# Shaping a nanobody against a PadR family regulator

The target, a bacterial PadR family transcriptional regulator: MGDAPLSTPVFQILLSLADADLHGYAIIQDVAARTDGDVRLTASTLYAAVKRLLDADWIEELAPRERPPDDDARRRYYRLTPSGRRAVRTEARRLERLTAMARAKRVLPPLRPGDT

The starting nanobody: QVQLVESGGGSVQAGGSLRLSCAASGRNSSDYHLAWFRQAPGKERENVAVILPSGAVTYYAESVKGRFTISRDNAKNTVYLQMNSLKPEDTAVYYCAAIPPGEGRYYGYWKPEYWGQGTQVTVSS

This is the structural model for those sequences.
Amino acid sequence: MGDAPLSTPVFQILLSLADADLHGYAIIQDVAARTDGDVRLTASTLYAAVKRLLDADWIEELAPRERPPDDDARRRYYRLTPSGRRAVRTEARRLERLTAMARAKRVLPPLRPGDT
Amino acid sequence: QVQLVESGGGSVQAGGSLRLSCAASGRNSSDYHLAWFRQAPGKERENVAVILPSGAVTYYAESVKGRFTISRDNAKNTVYLQMNSLKPEDTAVYYCAAIPPGEGRYYGYWKPEYWGQGTQVTVSS
Repeated sequence: MGDAPLSTPVFQILLSLADADLHGYAIIQDVAARTDGDVRLTASTLYAAVKRLLDADWIEELAPRERPPDDDARRRYYRLTPSGRRAVRTEARRLERLTAMARAKRVLPPLRPGDT
Repeated sequence: QVQLVESGGGSVQAGGSLRLSCAASGRNSSDYHLAWFRQAPGKERENVAVILPSGAVTYYAESVKGRFTISRDNAKNTVYLQMNSLKPEDTAVYYCAAIPPGEGRYYGYWKPEYWGQGTQVTVSS
């Protein structure tokens, strides 16, 4: 993971993990719900991204004793590391700048009082 | 400032059902995890269920899995707890709670920032 913009799957996975520690299927469900179905990660896409994020130390896997009790005690849970939090923050700021440009060029309407 | 108002508590016989509701309001309240906690007399308050802002991800205490269902209606900013197959040990004051998003949210270690006033649930034999 370098300085390039994050792919949509990577950004959405990191954003879900900013809320809570999650297992893979929960990430897929959360991303789909937050994006109103516009981003539906397949299992293969999710776990390919998770492998890259683990290798980059942007996320880490919870130890077995940190995992919630579950009927399927073998679910693997992930959490955002400080590096991962910085990465998603950097991307969020980049996107914020892009939306500001769109507004300045009148692609988006000007902000109204109370729009934040 | 998030305000939380519970409703739906009452008395029911064992095996019965109740549905609790909690209306959340205030700045950024839709960004919070919403949760139910309960406190039986002489016991510490314990988490019952948590639901993330999207409504798609939930967590339950082992003692209520399969019997209770948490859900949220983001249009109404309201969280619900459907309690089925109630047992006398479910008797408690149930509290709605709001948990901020952010770093350090770990399973089993939910730290609410805001609490409702609580609603009594009594399950008789």

The site centres on the target's A18 to L22, where a helix runs into a loop. Around it lie the helix bearing A26 to R34, the stretch from E66 to D71, and R79 and R85. Numbering is sequential along each chain, not by an antibody scheme.

All structures and binding outcomes here are computer predictions, not measurements. Every change is in the nanobody, and each mutant is compared with the parent sequence, the best design up to that point.

## CDR contacts around the target's A18 to D30

Problem: S54 in CDR2 hydrogen-bonds to the target's D30, and Y107 in CDR3 rests on its R67, P68 and P69. How do S54N and Y107A together affect predicted binding?

Solution: Predicted binding is greatly impaired, and no reliable pose emerges. Alanine removes a ring suited to stacking on prolines, but either change could be responsible.

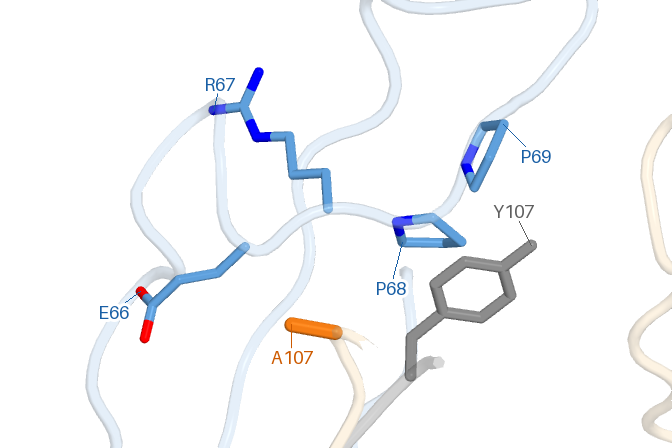
Y107A, overlaid on the parent's pose near the target's E66 to P69, with the old side chain gray, the new one orange and target residues blue. Here and below, any dashes link polar atoms that lie close in one sampled model; a bond that most other predictions lack is treated as absent in the text.

Problem: G102 in CDR3 makes a backbone hydrogen bond with the target's A18. Should G102K bind better or worse than the parent sequence?

Solution: Far worse, in the prediction. The lysine forms a salt bridge with the target's D21 and a backbone bond with D19, but the pose shifts, and the binder's H33 and Y107 lose packing. Making room for a side chain may cost more than the charge pair returns.

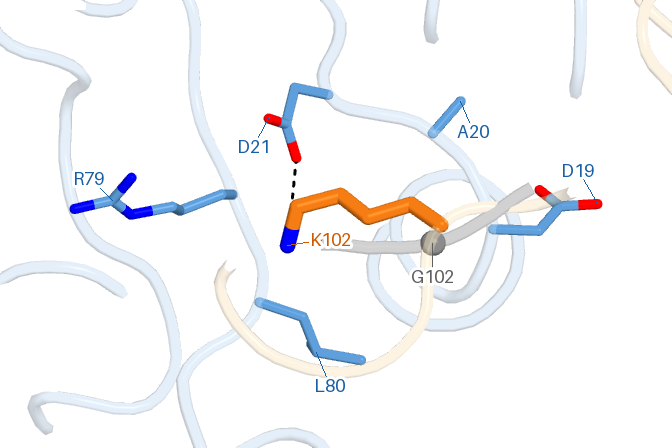
G102K near the target's D19, A20 and D21, with the parent overlaid on the new pose.

Problem: V57 lies against the target's A26 and D30, and G102 bonds to A18. Is V57L with G102Y expected to be a better, worse or equivalent binder?

Solution: A much worse one is predicted, with no dependable placement. Both changes add bulk, and the previous mutant makes the loss of glycine a likely contributor.

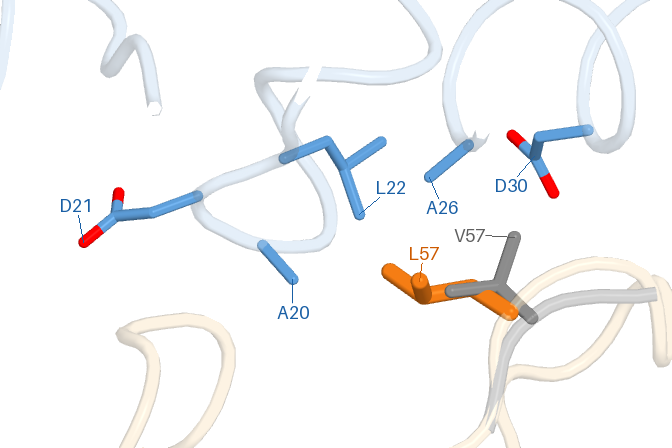
V57L, overlaid on the parent's pose near the target's L22, A26 and D30.

Problem: H33 in CDR1 packs against the target's D19 and hydrogen-bonds to its backbone, while S54 bonds to D30. With H33L and S54A, is modelled binding tightened or loosened?

Solution: Tightened, by the look of the model, and both changes carry forward. The new leucine only grazes the target's D19 and A20, while A54 nestles against its A33 and R34. The binder's L52 moves from the target's A20 to L22, and P53 meets D19. Closer nonpolar packing may outweigh the two lost hydrogen bonds, though neither change is tested alone.

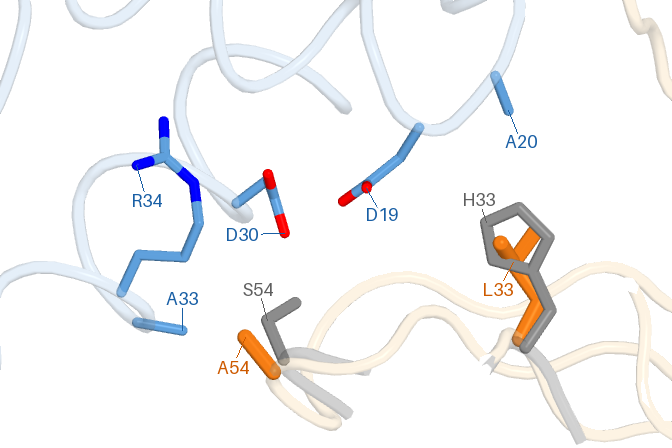
S54A and H33L beside the target's D19, A20, D30, A33 and R34.

## CDR3 and its CDR2 neighbours

Problem: R105 makes only glancing contact with the target's D21. Would R105Q hurt the binder's predicted grip?

Solution: No, it is predicted to improve it, and it joins the parent sequence. Q105 lies against the target's A20 and forms a backbone bond with D21. The binder's G104 also bonds to D21, and E103 settles against R79 and L80. A shorter, neutral side chain probably lets the loop sit closer, and avoids a positive charge near the target's R79.

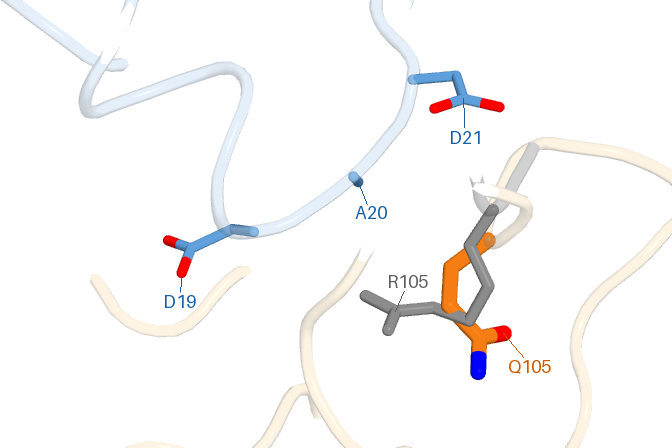
R105Q beside the target's D19, A20 and D21.

Problem: A56 skims the target's Q29 and A33. E103 packs against its R79 and L80 and forms a salt bridge with R85. What outcome is predicted for A56V with E103H?

Solution: Severely impaired binding is predicted. V56 gains packing on Q29 and A33, but H103 keeps only faint contacts. Losing the salt bridge plausibly contributes, although the valine's share is unknown.

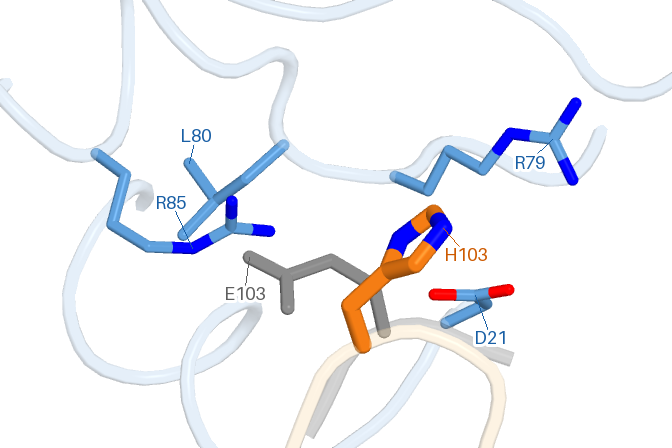
E103H near the target's D21, R79, L80 and R85.

Problem: A54 sits against the target's A33 and R34, and the backbone of G104 bonds to D21. Would A54N with G104E bind better or worse?

Solution: Predicted binding drops steeply, and the model cannot settle on a complex. Glutamate could crowd the loop or repel the target's D19 and D21. Asparagine may also fit poorly at 54, but it has appeared only alongside other changes.

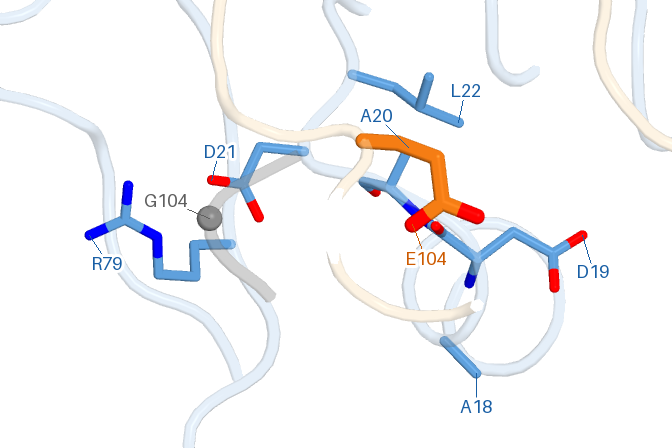
G104E, overlaid on the parent's pose near the target's A18 to L22 and R79.

Problem: P53 touches the target's D19, G102 bonds to A18 and D19, and Q105 contacts A20 and D21. Y106 lies on the target's D21, L62, E66 and P68, bonding to the E66 backbone. Do P53R, G102M, Q105V and Y106V make a better, worse or equivalent binder?

Solution: A far worse binder is predicted, with no trustworthy pose. Four contacts are disturbed at once, so the cause is unresolved, though G102 is again replaced.

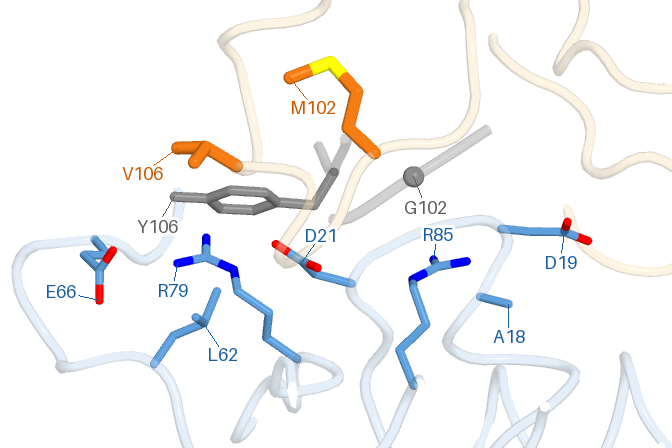
Y106V and G102M, overlaid on the parent's pose near the target's A18, D19, D21 and E66.

Problem: L52 packs against the target's L22. Does L52I tighten or loosen computed binding?

Solution: Seemingly neither in the model, so leucine stays. I52 lightly brushes the target's D19, A20, L22 and D30, while the binder's Y107 gains contact with D72 and its E62 nears the like-charged D70. The position appears to tolerate either shape of nonpolar side chain.

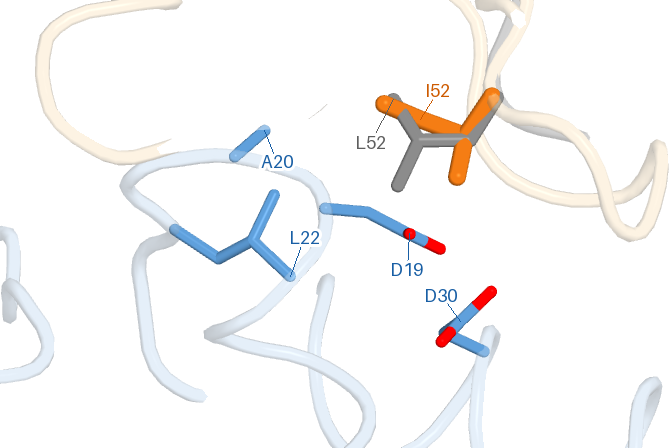
L52I among the target's D19, A20, L22 and D30.

Problem: E103 pairs with the target's R85 and rests on R79 and L80. Would E103Q hurt the modelled grip?

Solution: Yes, it is predicted to weaken binding. Q103 hydrogen-bonds to the backbone of the target's L80 but loses the salt bridge. Glutamine is nearly the same size as glutamate, so the charge probably matters in this pose.

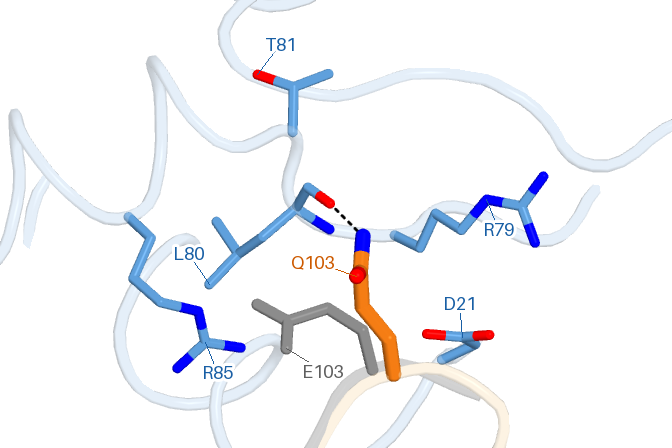
E103Q near the target's R79, L80 and R85.

Problem: V57 lies on the target's A26, Q29 and D30. G102 bonds to A18 and D19, G104 bonds to D21, and Y109 just reaches R65 and E66. How is binding predicted to respond to V57R, G102S, G104D and Y109N?

Solution: It is predicted to suffer badly, and no convincing pose is found. Replacing both glycines may distort the CDR3 turn, and arginine may be too long for the valine's place, but these effects cannot be separated.

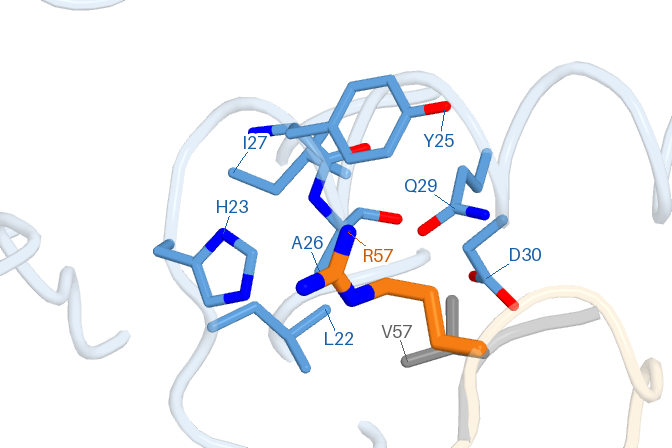
V57R, overlaid on the parent's pose near the target's A26, Q29 and D30.

## The CDR loops and the rim of the site

Problem: The binder's L34, in CDR1, has no lasting contact with the target. Should L34M bind better or worse?

Solution: Worse; predicted binding drops. Methionine makes no steady contact either, so the contacts do not explain the result.

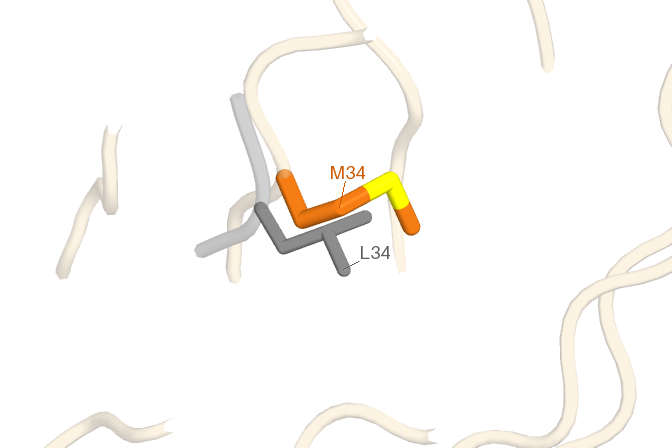
L34M, with no target residue close enough to be drawn.

Problem: A56 lightly touches the target's Q29 and A33, and E103 contacts R79, L80 and R85. Is A56Y with E103W better, worse or equivalent?

Solution: Much worse, according to the model. Y56 meets the target's A33, while W103 lies on L80 and R85 and bonds to the L80 backbone. However, the salt bridge disappears, as do the G104 bond to the target's D21 and the V57 contact with D30. The large rings may gain contacts by displacing their neighbours.

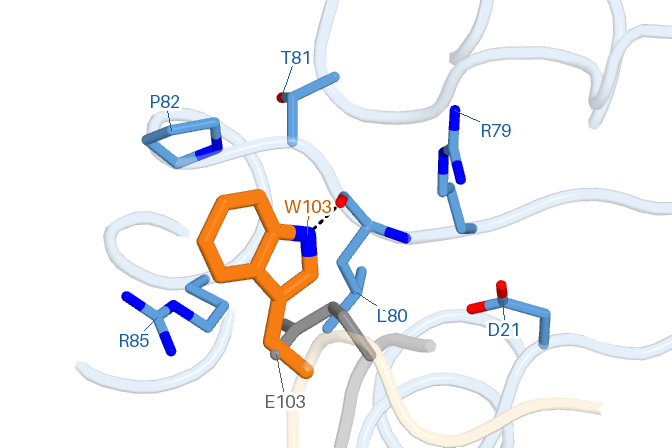
E103W near the target's R79, L80 and R85.

Problem: The binder's L34 makes no steady contact, and Y59 grazes the target's D21, L22, H23, A26 and Y77. E103 pairs with the target's R85, and Y106 lies on its D21, L62, E66 and P68. With L34M, Y59F, E103Q and Y106R, is binding tightened or loosened?

Solution: Tightened, the model suggests, and all four carry forward. The pose shifts: F59 packs against the target's L22, Q103 makes a backbone bond with A18 in place of G102's, and R106 forms a salt bridge with E66, despite lying near the like-charged R79. M34 still makes no steady contact. L34M and E103Q each lower predicted binding alone, so Y59F, Y106R or the combined repositioning probably compensates.

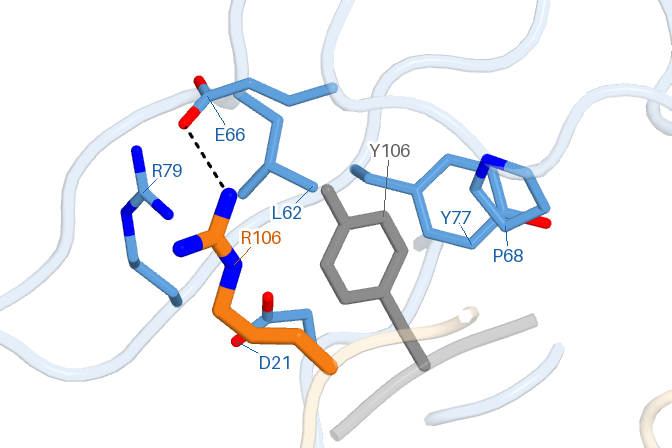
Y106R near the target's D21, E66, P68 and R79.

Problem: L52 touches the target's L22, A56 touches Q29, G102 bonds to D19 and R85, and Y107 rests on P68 and P69. Would L52F, A56P, G102Y and Y107F hurt the grip?

Solution: Yes, predicted binding weakens sharply, leaving no credible pose. Tyrosine at 102 is a likely culprit, though a bulkier residue at 52 or a proline in CDR2 could contribute. Y107F cannot be judged separately.

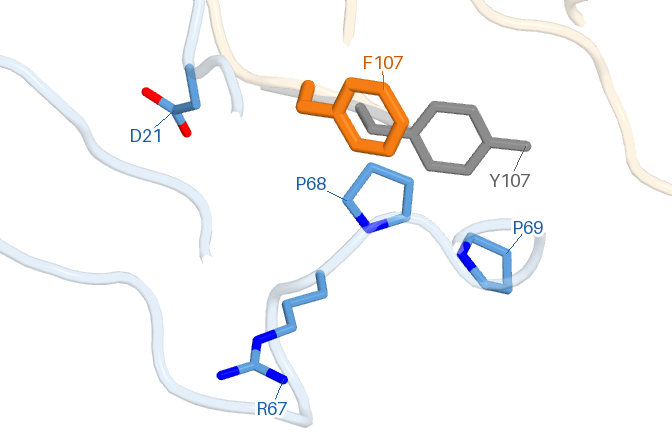
Y107F, overlaid on the parent's pose near the target's R67, P68 and P69.

Problem: The backbone of G102 hydrogen-bonds to the target's D19 and R85. What does the model predict for G102H?

Solution: Impaired binding is predicted. H102 makes only marginal contact with the target's A18, D19 and R85. The binder's Q103 and G104 lose their backbone bonds to A18, and Q105 loses its bond to D19. A side chain here seems to unseat the neighbouring backbone.

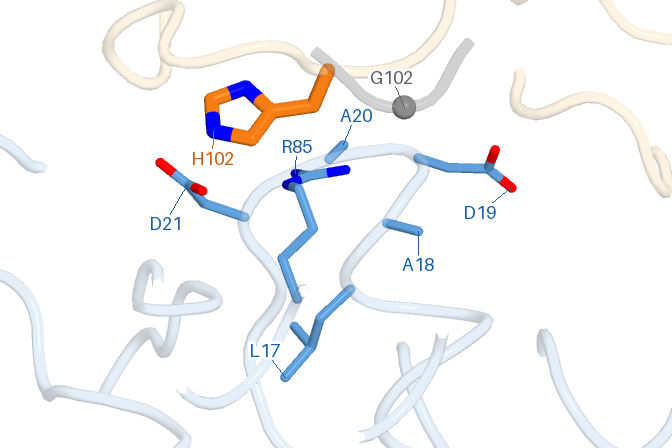
G102H near the target's A18, D19 and R85, with the parent overlaid on the new pose.

## What this target wants

The best design carries H33L, L34M, S54A, Y59F, E103Q, R105Q and Y106R. It is predicted to bind far better than the starting nanobody, with a confidently modelled interface.

Its sequence: QVQLVESGGGSVQAGGSLRLSCAASGRNSSDYLMAWFRQAPGKERENVAVILPAGAVTFYAESVKGRFTISRDNAKNTVYLQMNSLKPEDTAVYYCAAIPPGQGQRYGYWKPEYWGQGTQVTVSS

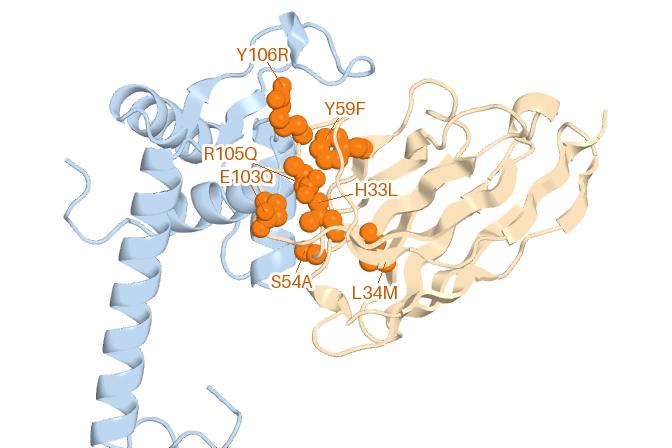
The final complex, with the target pale blue, the binder pale orange and the side chains that differ from the start as orange spheres.

Above all, the predictions favor a close fit of binder residues 102 to 105, whose backbone hydrogen-bonds to the target's A18, D19 and D21. Keep glycine at 102, since every mutant replacing it fares worse. Glycine also looks safest at 104, though it is replaced only in combinations. Glutamine beats arginine at 105. Position 103 depends on context: glutamate is preferred while it pairs with the target's R85, and glutamine serves in the shifted pose.

Around this core, the predictions favor nonpolar packing: leucine at 33 on the target's D19, L52 and F59 on its L22, and compact A54, A56 and V57 along its A26 to R34 helix. Isoleucine does about as well at 52. At the rim, the binder's R106 pairs with the target's E66, and Y107 covers P68 and P69.

Avoid crowding the CDR3 turn, and be wary of larger side chains at 54, 56 and 57, which appear only in combinations predicted to bind much worse. An added salt bridge or contact does not appear to pay when it disturbs the surrounding fit.